The target is a PapC-like C-terminal domain-containing protein from the Pseudomonas syringae group.

Target sequence: MVRFKAIVGRRVQFELVRADGSKVPLGASVEDEQGRALAVVDPGSQALVLSEQDVGSLRVRWSDQSCQAAFSLPPRDPARAYERIRVTCQ

Starting antibody Fv, numbered sequentially along each chain: VH: EVQLVESGGGLVQPGGSLRLSCAASGFTVSDYEMHWVRQAPGKGLEWVARIILSWDDTRYADSVKGRFTISADTSKNTAYLQMNSLRAEDTAVYYCSRLRLRDLPDSIVWGQGTLVTVSS VL: DIQMTQSPSSLSASVGDRVTITCRASQDINYLLAWYQQKPGKAPKLLIYSAYRLQSGVPSRFSGSRSGTDFTLTISSLQPEDFATYYCQQLYLFPLTFGQGTKVEIK

Predicted starting complex, target first:
């Protein structure tokens, strides 16, 4: 028997910008606070994440490097299908 | 229910060392960012340091880099601030603070503070 | 570093007054701003997080808003227990800087 779960949380397209102005590399892993993989960074330094939290942090990792991107989502707007949020990864 | 209790403050001479402790209850320190913030007498608040233990990642204010070390011990559910080469300008009440890693009702919580006085 | 310019540095008000305190960030910080209340001899207490979200247990007379890099804390009807010093803090970029504080005193 197959069951489906209700979708919880918000769809967020994160634009990741490093504090020094450089891009986050293509293929970097985007993880939650527990290290679970949420997304992989695309060529535009974007990551599409289903966020179950309105406030939190992302760990972004590539090679031997990592950075943190703190986020807070704007007030919910039922007219929007997803959020587009620029965050600095430092 | 969530509680942070700082200890280890006191009077110390310039150039001396002190270790502050922040005992946490009601949550696990490895699930959160743990911070130290200080307030000099009659002055405003200054962020000092942050640790994310699960990431093994630390950050410091420029004013304390190379002199202070933030750490945490999950077995004791306690964060620490090792302060070396203390200066008069380090005199302050030191607060530990839990910042969020999650969207929780008590996303930012502060301890009561511990006073550090650096004086000859 | 991101500077948080808080105004006014002090104000005098009467019980029942509407009080407005502002913080301006020197660059975009999105919604990553907290407001704190501090009474003499006590630790700061969180009032507002994420610029507009009311912390659990904080009275609804407190509210926060954002317009670009300008952030506002409003107390709609000042109560005797609201006389304190108020701080903002940006949580966007290290170092996590505070405004210099606003002292709210009895007129």
């Amino acid at each position: 028997m197959v069951r489906f779960k209700a979708i919880v949380g918000r769809r967020v397209q994160f634009e990741l910008v490093r504090a020094d102005g450089s891009k986050v590399p293509l293929g970097a892993s985007v993880e939650d606070e527990q290290g679970r993989a949420l997304a992989v960074v695309d060529p535009g330094s974007q990551a599409l994440v289903l966020s179950e939290q309105d406030v939190g942090s992302l760990r972004v990792r590539w090679s031997d490097q990592s950075c943190q991107a703190a986020f807070s989502l704007p007030p919910r707007d039922p007219a929007r299908a997803y959020e587009r949020i620029r965050v600095t990864c430092q | 229910e969530v509680q942070l209790v700082e200890s280890g403050g006191g009077l110390v001479q310039p150039g001396g060392s002190l270790r502050l402790s922040c005992a946490a209850s009601g949550f696990t320190v490895s699930d959160y960012e743990m911070h130290w913030v200080r307030q000099a007498p009659g002055k405003g608040l200054e962020w000092v340091a942050r640790i994310i233990l699960s990431w093994d990642d630390t950050r410091y204010a420029d004013s304390v880099k190379g002199r202070f070390t933030i750490s945490a011990d999950t077995s004791k559910n306690t964060a620490y601030l090792q302060m070396n080469s203390l200066r008069a300008e380090d005199t302050a009440v030191y607060y530990c603070s839990r910042l969020r890693l999650r969207d929780l009702p008590d996303s930012i919580v502060w301890g009561q503070g511990t006073l550090v006085t650096v004086s000859s | 570093d991101i500077q948080m310019t808080q105004s006014p540095s002090s104000l005098s008000a009467s019980v029942g007054d509407r009080v407005t305190i502002t913080c301006r960030a020197s660059q975009d910080i999105n919604y990553l701003l907290a407001w704190y209340q501090q009474k003499p001899g006590k630790a700061p207490k969180l009032l507002i997080y994420s610029a507009y979200r009311l912390q659990s247990g904080v009275p609804s007379r407190f509210s926060g808003s954002r317009s670009g890099t300008d952030f506002t804390l409003t107390i709609s009807s000042l109560q005797p227990e609201d006389f304190a010093t108020y701080y903002c803090q940006q949580l966007y970029l290290f170092p996590l800087t505070f405004g210099q504080g606003t002292k709210v005193e009895i007129k």

All structures and binding changes described here are computed predictions, not measurements.

## Variant 1

Predicted affinity following light-chain L32P + Y92G turns out far lower than the starting design's. Beforehand, L32 in CDR-L1 rests against target A70, F71 and S72, while Y92 in CDR-L3 lies against target T88 and hydrogen-bonds to it. The variant cannot be placed reliably on the target. Lost packing and altered loop shape are both plausible causes, and the edits cannot be judged separately.

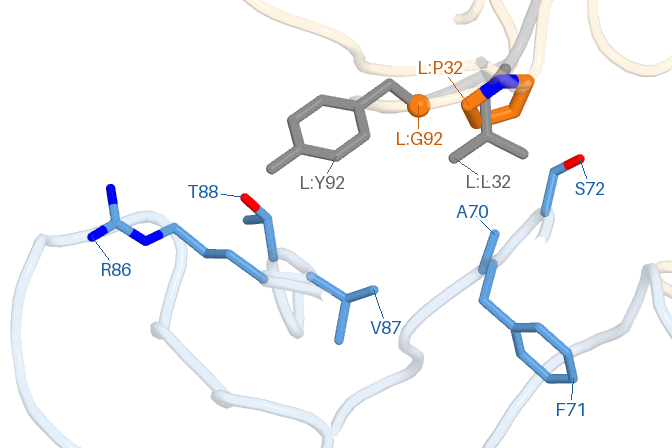
Light-chain L32P + Y92G laid onto the earlier pose, with old side chains gray, new ones orange, and target A70, F71, S72, R86, V87 and T88 blue. Only one of the repeated predictions is pictured each time, with dashes for its possible hydrogen bonds; the text counts only contacts that most of the models share.

## Variant 2

The light-chain L96Y variant's affinity is estimated to be higher than the starting design's. L96 in CDR-L3 has no consistent target contact, whereas the longer tyrosine just reaches target Q68. Light-chain R53 also loses its proximity to target R10, perhaps easing repulsion between positive charges. These small changes explain the gain only partly. This variant becomes the current lead.

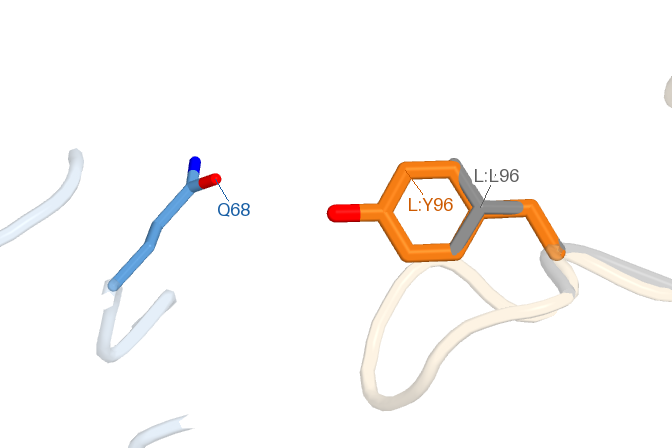
Light-chain L96Y beside target Q68.

## Variant 3

Heavy-chain E33Q + R102A is predicted to leave the binder gripping the target more tightly. In CDR-H1, position 33 trades a hydrogen bond to target Q68 for bonds to target E33 and S57. In CDR-H3, R102 lies against target Q53, while alanine only grazes Q53 and V55.

Heavy-chain S54 and W55 gain hydrogen bonds to the backbone of target E33 and D32, respectively, and W55 settles against target S57. Removing a negative charge may let the heavy chain approach this acidic loop, though neither edit is tested alone. Both are carried forward.

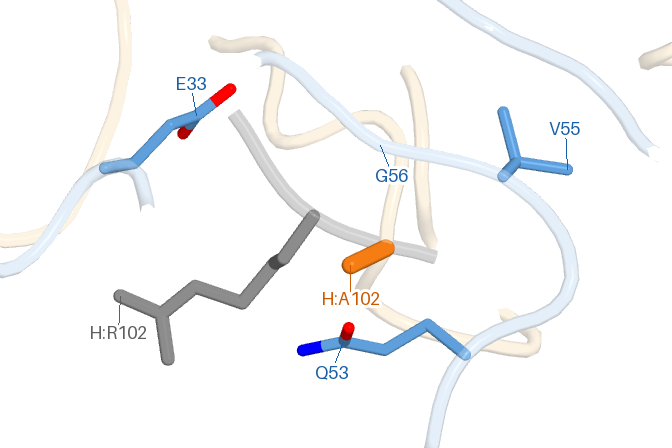
Heavy-chain R102A with target E33, Q53, V55 and G56.

## Variant 4

In terms of modelled binding, heavy-chain D57F is a step backward from the current lead. D57 in CDR-H2 hydrogen-bonds to target Q68, whereas phenylalanine can only lie against C67 and Q68. Heavy-chain Q33, S54 and W55 also lose their bonds to the target's D32–E33 loop. The added nonpolar surface apparently does not repay the disturbed polar network, so D57 stays.

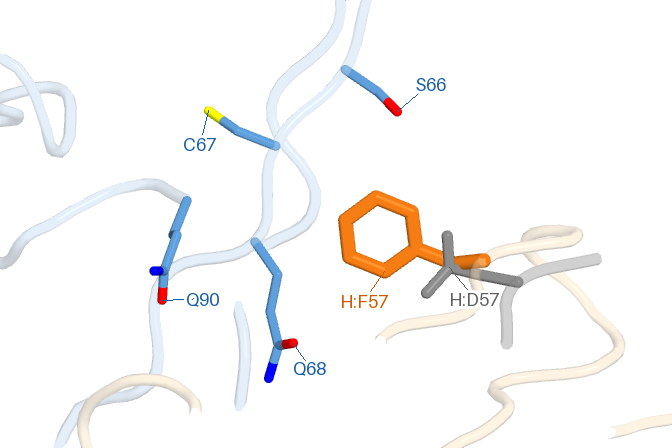
Heavy-chain D57F with target S66, C67, Q68 and Q90.

## Variant 5

The prediction for heavy-chain L101F + light-chain Y92E is a steep decline from the current lead. Phenylalanine in CDR-H3 covers target V55 and G56, as leucine does. Glutamate, however, gives up the tyrosine's packing on target V87 and T88 and its hydrogen bonds to T88, merely brushing A70 and T88. That makes Y92E the likelier cause, although it is not isolated.

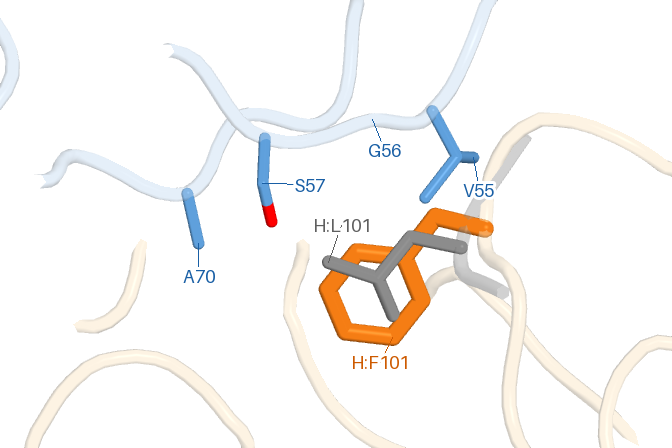
Heavy-chain L101F with target V55, G56, S57 and A70.

## Variant 6

Checked computationally, heavy-chain D31N looks like a wash. D31 in CDR-H1 only skims target Q34, and the neutral asparagine makes no lasting contact. The negative charge seems to contribute little here, and the current lead stands.

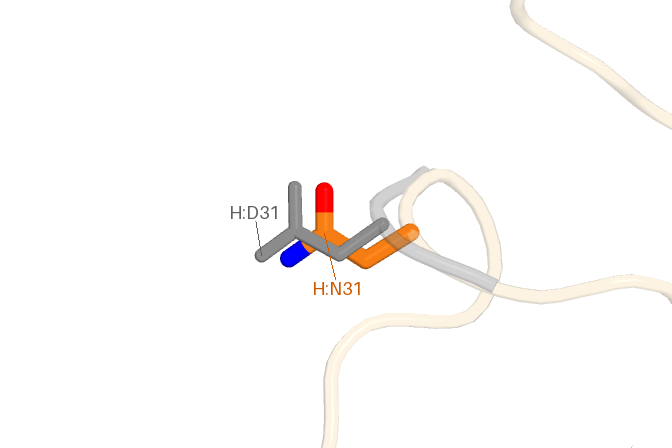
Heavy-chain D31N, with no target residue near enough to draw.

## Variant 7

Predicted affinity following heavy-chain D31R is essentially unchanged. Arginine also loses the faint contact with target Q34 and finds no partner, while light-chain Y31 picks up packing on target L73. Negative, neutral and positive side chains fare alike, suggesting that heavy-chain position 31 lies outside the working interface. The edit is not kept.

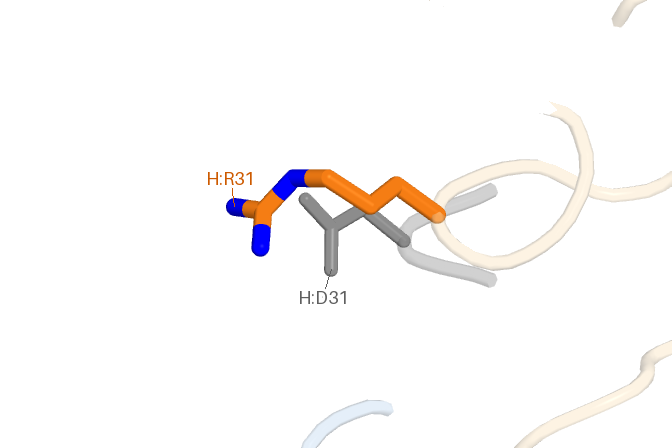
Heavy-chain D31R, with no target residue close enough to show.

## Variant 8

The affinity of heavy-chain R59N + light-chain Y92R is estimated to be far below the current lead's. R59 in CDR-H2 hydrogen-bonds to the backbone of target Q90, a contact the shorter asparagine loses. Arginine at 92 keeps a hydrogen bond to target T88 but loses the backbone bond and the packing on V87 and T88.

Heavy-chain D57 also lets go of target Q68, and new packing on target E33, A70 and L73 does not compensate. Either edit could be responsible.

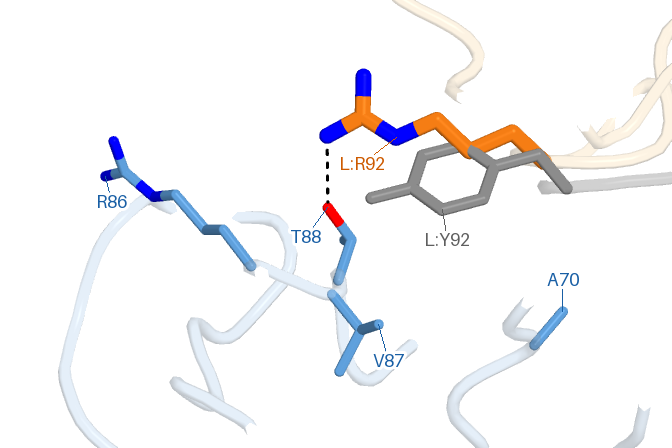
Light-chain Y92R with target A70, R86, V87 and T88.

## Variant 9

Light-chain S50R is expected to leave the binder holding the target more tightly. S50 in CDR-L2 hydrogen-bonds to target S72. Arginine keeps that bond, adds one to the backbone of target L73, and lays its stem against target V55. Its length and multiple hydrogen-bond donors seem to suit this partly nonpolar, partly polar patch.

Light-chain Y92 gains packing on target A70. The gain comes despite lost contacts between heavy-chain Q33 and target S57, heavy-chain L101 and target V55, and light-chain Y31 and target P74. S50R joins the current lead.

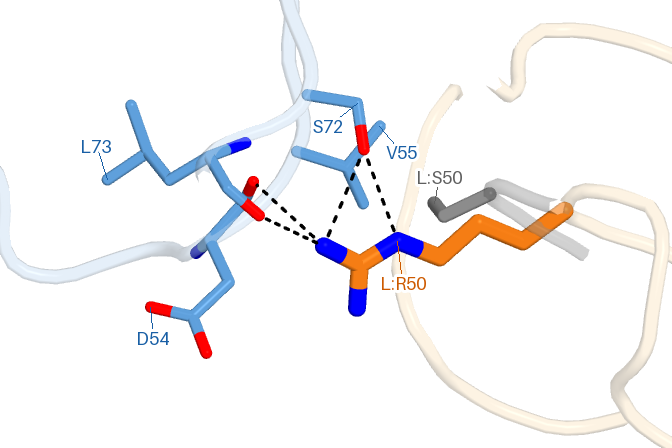
Light-chain S50R with target D54, V55, S72 and L73.

## Variant 10

For predicted binding, light-chain F94T is neither a gain nor a loss. Both residues hydrogen-bond to target Q90 through their own backbone in CDR-L3. Threonine replaces the ring's packing with another bond to Q90, while heavy-chain R59 adds contacts with target Q68 and Q90. The exchange appears even, and F94 stays.

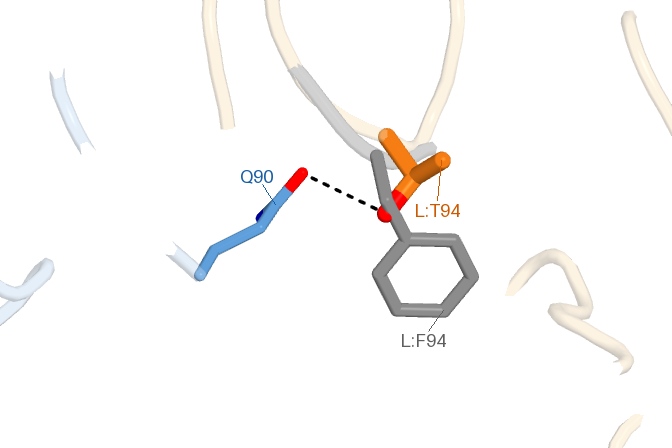
Light-chain F94T beside target Q90.

## Variant 11

The computed result for light-chain L32M is a decline from the current lead. Methionine keeps contact with target S72 and reaches V55, but leaves A70 and F71. Both side chains are hydrophobic, so leucine's compact, branched shape probably matters against this strand. L32 is retained.

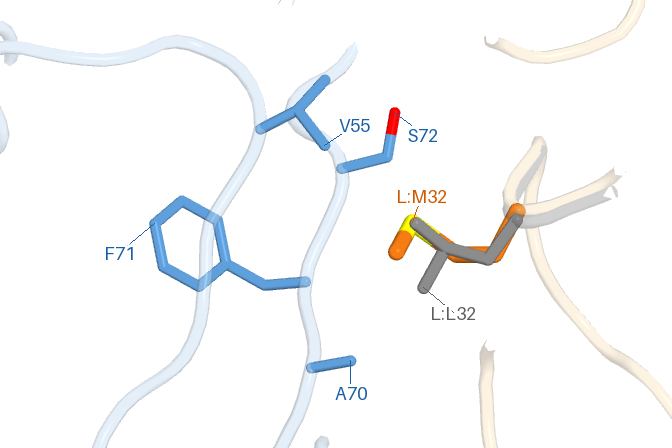
Light-chain L32M with target V55, A70, F71 and S72.

## Variant 12

Checked in silico, heavy-chain R50P looks like a downgrade. R50 in CDR-H2 hydrogen-bonds to target Q68, while proline makes no stable contact and may distort the local backbone. Heavy-chain S54 and W55 lose their bonds to the target's D32–E33 backbone, and light-chain F94 loses its packing on target Q90. New contacts from heavy-chain R100 and A102 to target E33 do not make up the difference.

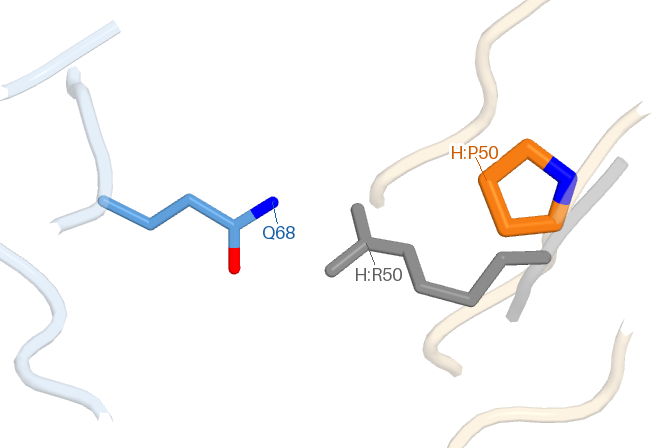
Heavy-chain R50P beside target Q68.

## Variant 13

Modelled affinity following heavy-chain Q33V turns out lower than the current lead's. Glutamine hydrogen-bonds to target E33, whereas the short, nonpolar valine has no persistent contact. Since both are uncharged, the position seems to need reach and a hydrogen-bond donor as well as neutrality. Q33 stays.

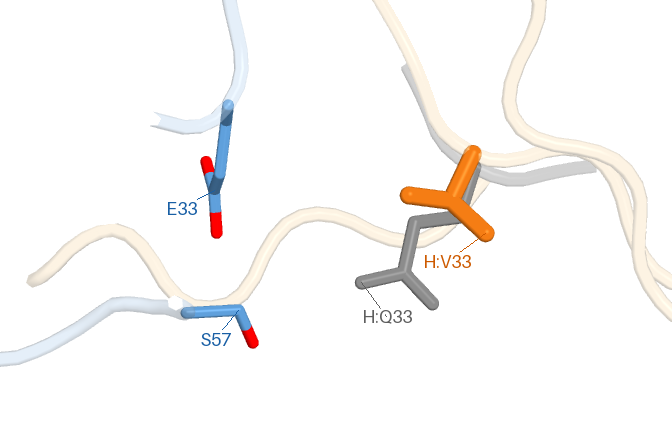
Heavy-chain Q33V with target E33 and S57.

## Variant 14

The light-chain L32Y variant's affinity is estimated to be far lower than the current lead's. Leucine fits against target A70, F71 and S72, but with tyrosine no dependable bound arrangement emerges. The ring may be too bulky, which, together with L32M, suggests a site particular about shape. The edit is dropped.

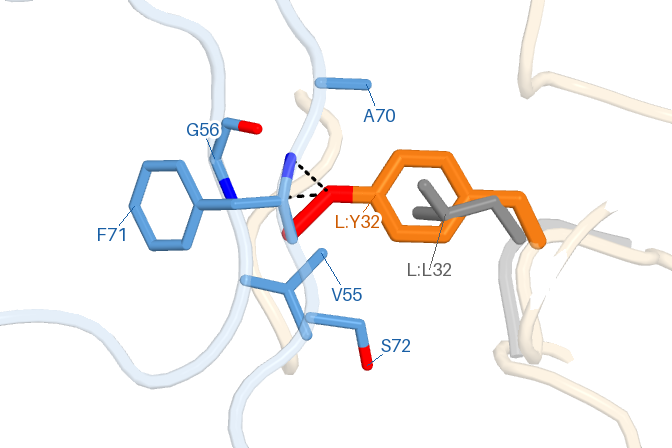
Light-chain L32Y with target V55, G56, A70, F71 and S72.

## Variant 15

Heavy-chain L101R is predicted to leave the binder holding the target less tightly. In the current lead, L101 covers target G56 and A70. Arginine abandons both and only grazes target Q53, although light-chain Y92 regains a hydrogen bond to target T88. Those small, uncharged target residues probably suit a hydrophobic partner better than a charged one, and L101 stays.

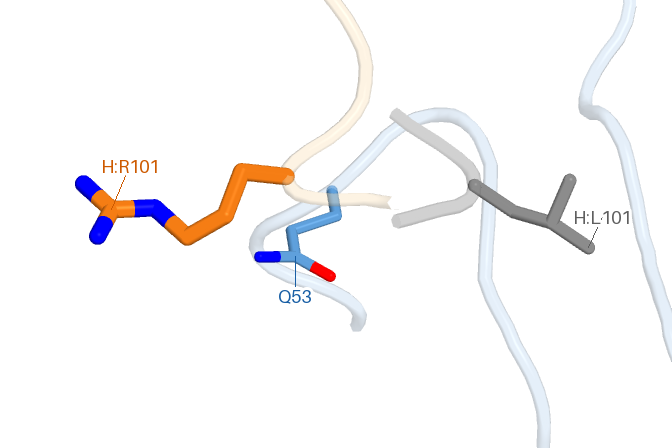
Heavy-chain L101R near target Q53, with the old binder laid onto the new pose.

## Variant 16

In terms of predicted binding, heavy-chain A102F + light-chain L93T is a large step backward. Alanine just touches target V55, and phenylalanine adds only a faint contact with target Q53. In CDR-L3, threonine keeps leucine's packing on target Q90 and adds a hydrogen bond there, but loses T88.

Heavy-chain R59 also loses its bond to the target Q90 backbone, and light-chain Y92 leaves target A70. Weaker contact around T88 and Q90 may contribute, but the edits' effects cannot be separated. Neither is kept.

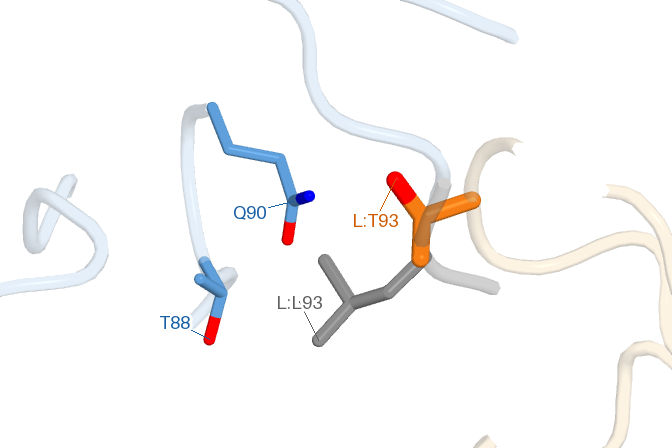
Light-chain L93T with target T88 and Q90.

## The final design

The best design is variant 9, carrying heavy-chain E33Q + R102A and light-chain S50R + L96Y. It is predicted to bind far better than the starting design, with a confidently modelled interface.

Final sequence: VH: EVQLVESGGGLVQPGGSLRLSCAASGFTVSDYQMHWVRQAPGKGLEWVARIILSWDDTRYADSVKGRFTISADTSKNTAYLQMNSLRAEDTAVYYCSRLRLADLPDSIVWGQGTLVTVSS VL: DIQMTQSPSSLSASVGDRVTITCRASQDINYLLAWYQQKPGKAPKLLIYRAYRLQSGVPSRFSGSRSGTDFTLTISSLQPEDFATYYCQQLYLFPYTFGQGTKVEIK

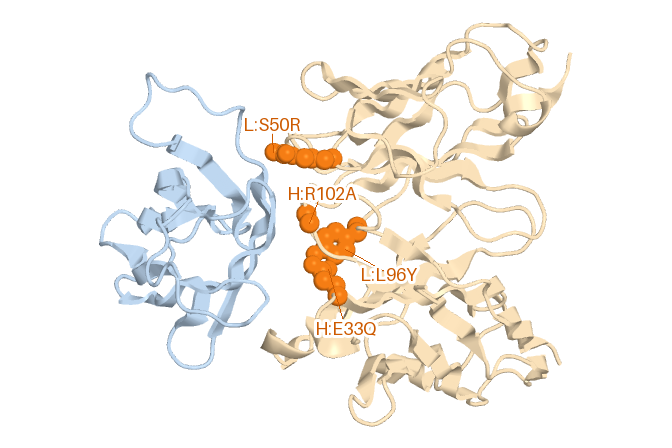
The final complex, with the target pale blue, the binder pale orange, and side chains that differ from the start as orange spheres.

## What the predictions favor

Across target V55, G56 and A70–S72, the predictions favor well-fitted hydrophobic side chains: leucine at light-chain 32 and heavy-chain 101. Beside them, arginine at light-chain 50 combines packing with hydrogen bonds to target S72 and the L73 backbone.

Around target Q68 and the D32–E33 loop, they favor hydrogen-bonding partners: heavy-chain Q33, R50 and D57. Heavy-chain S54 and W55 bond to that loop's backbone, and W55 also covers target S57–R59, though neither is edited. Tyrosine is preferred to leucine at light-chain 96, near target Q68.

At target T88 and Q90, light-chain Y92 and L93 and heavy-chain R59 appear worth keeping. Every variant replacing one is predicted to bind far worse, although always with a second edit present. Light-chain 94 tolerates threonine, and heavy-chain 31 accepts either charge or none.

The predictions argue against methionine or tyrosine at light-chain 32, arginine at heavy-chain 101, and nonpolar replacements for the hydrogen-bonding side chains at heavy-chain 33, 50 and 57.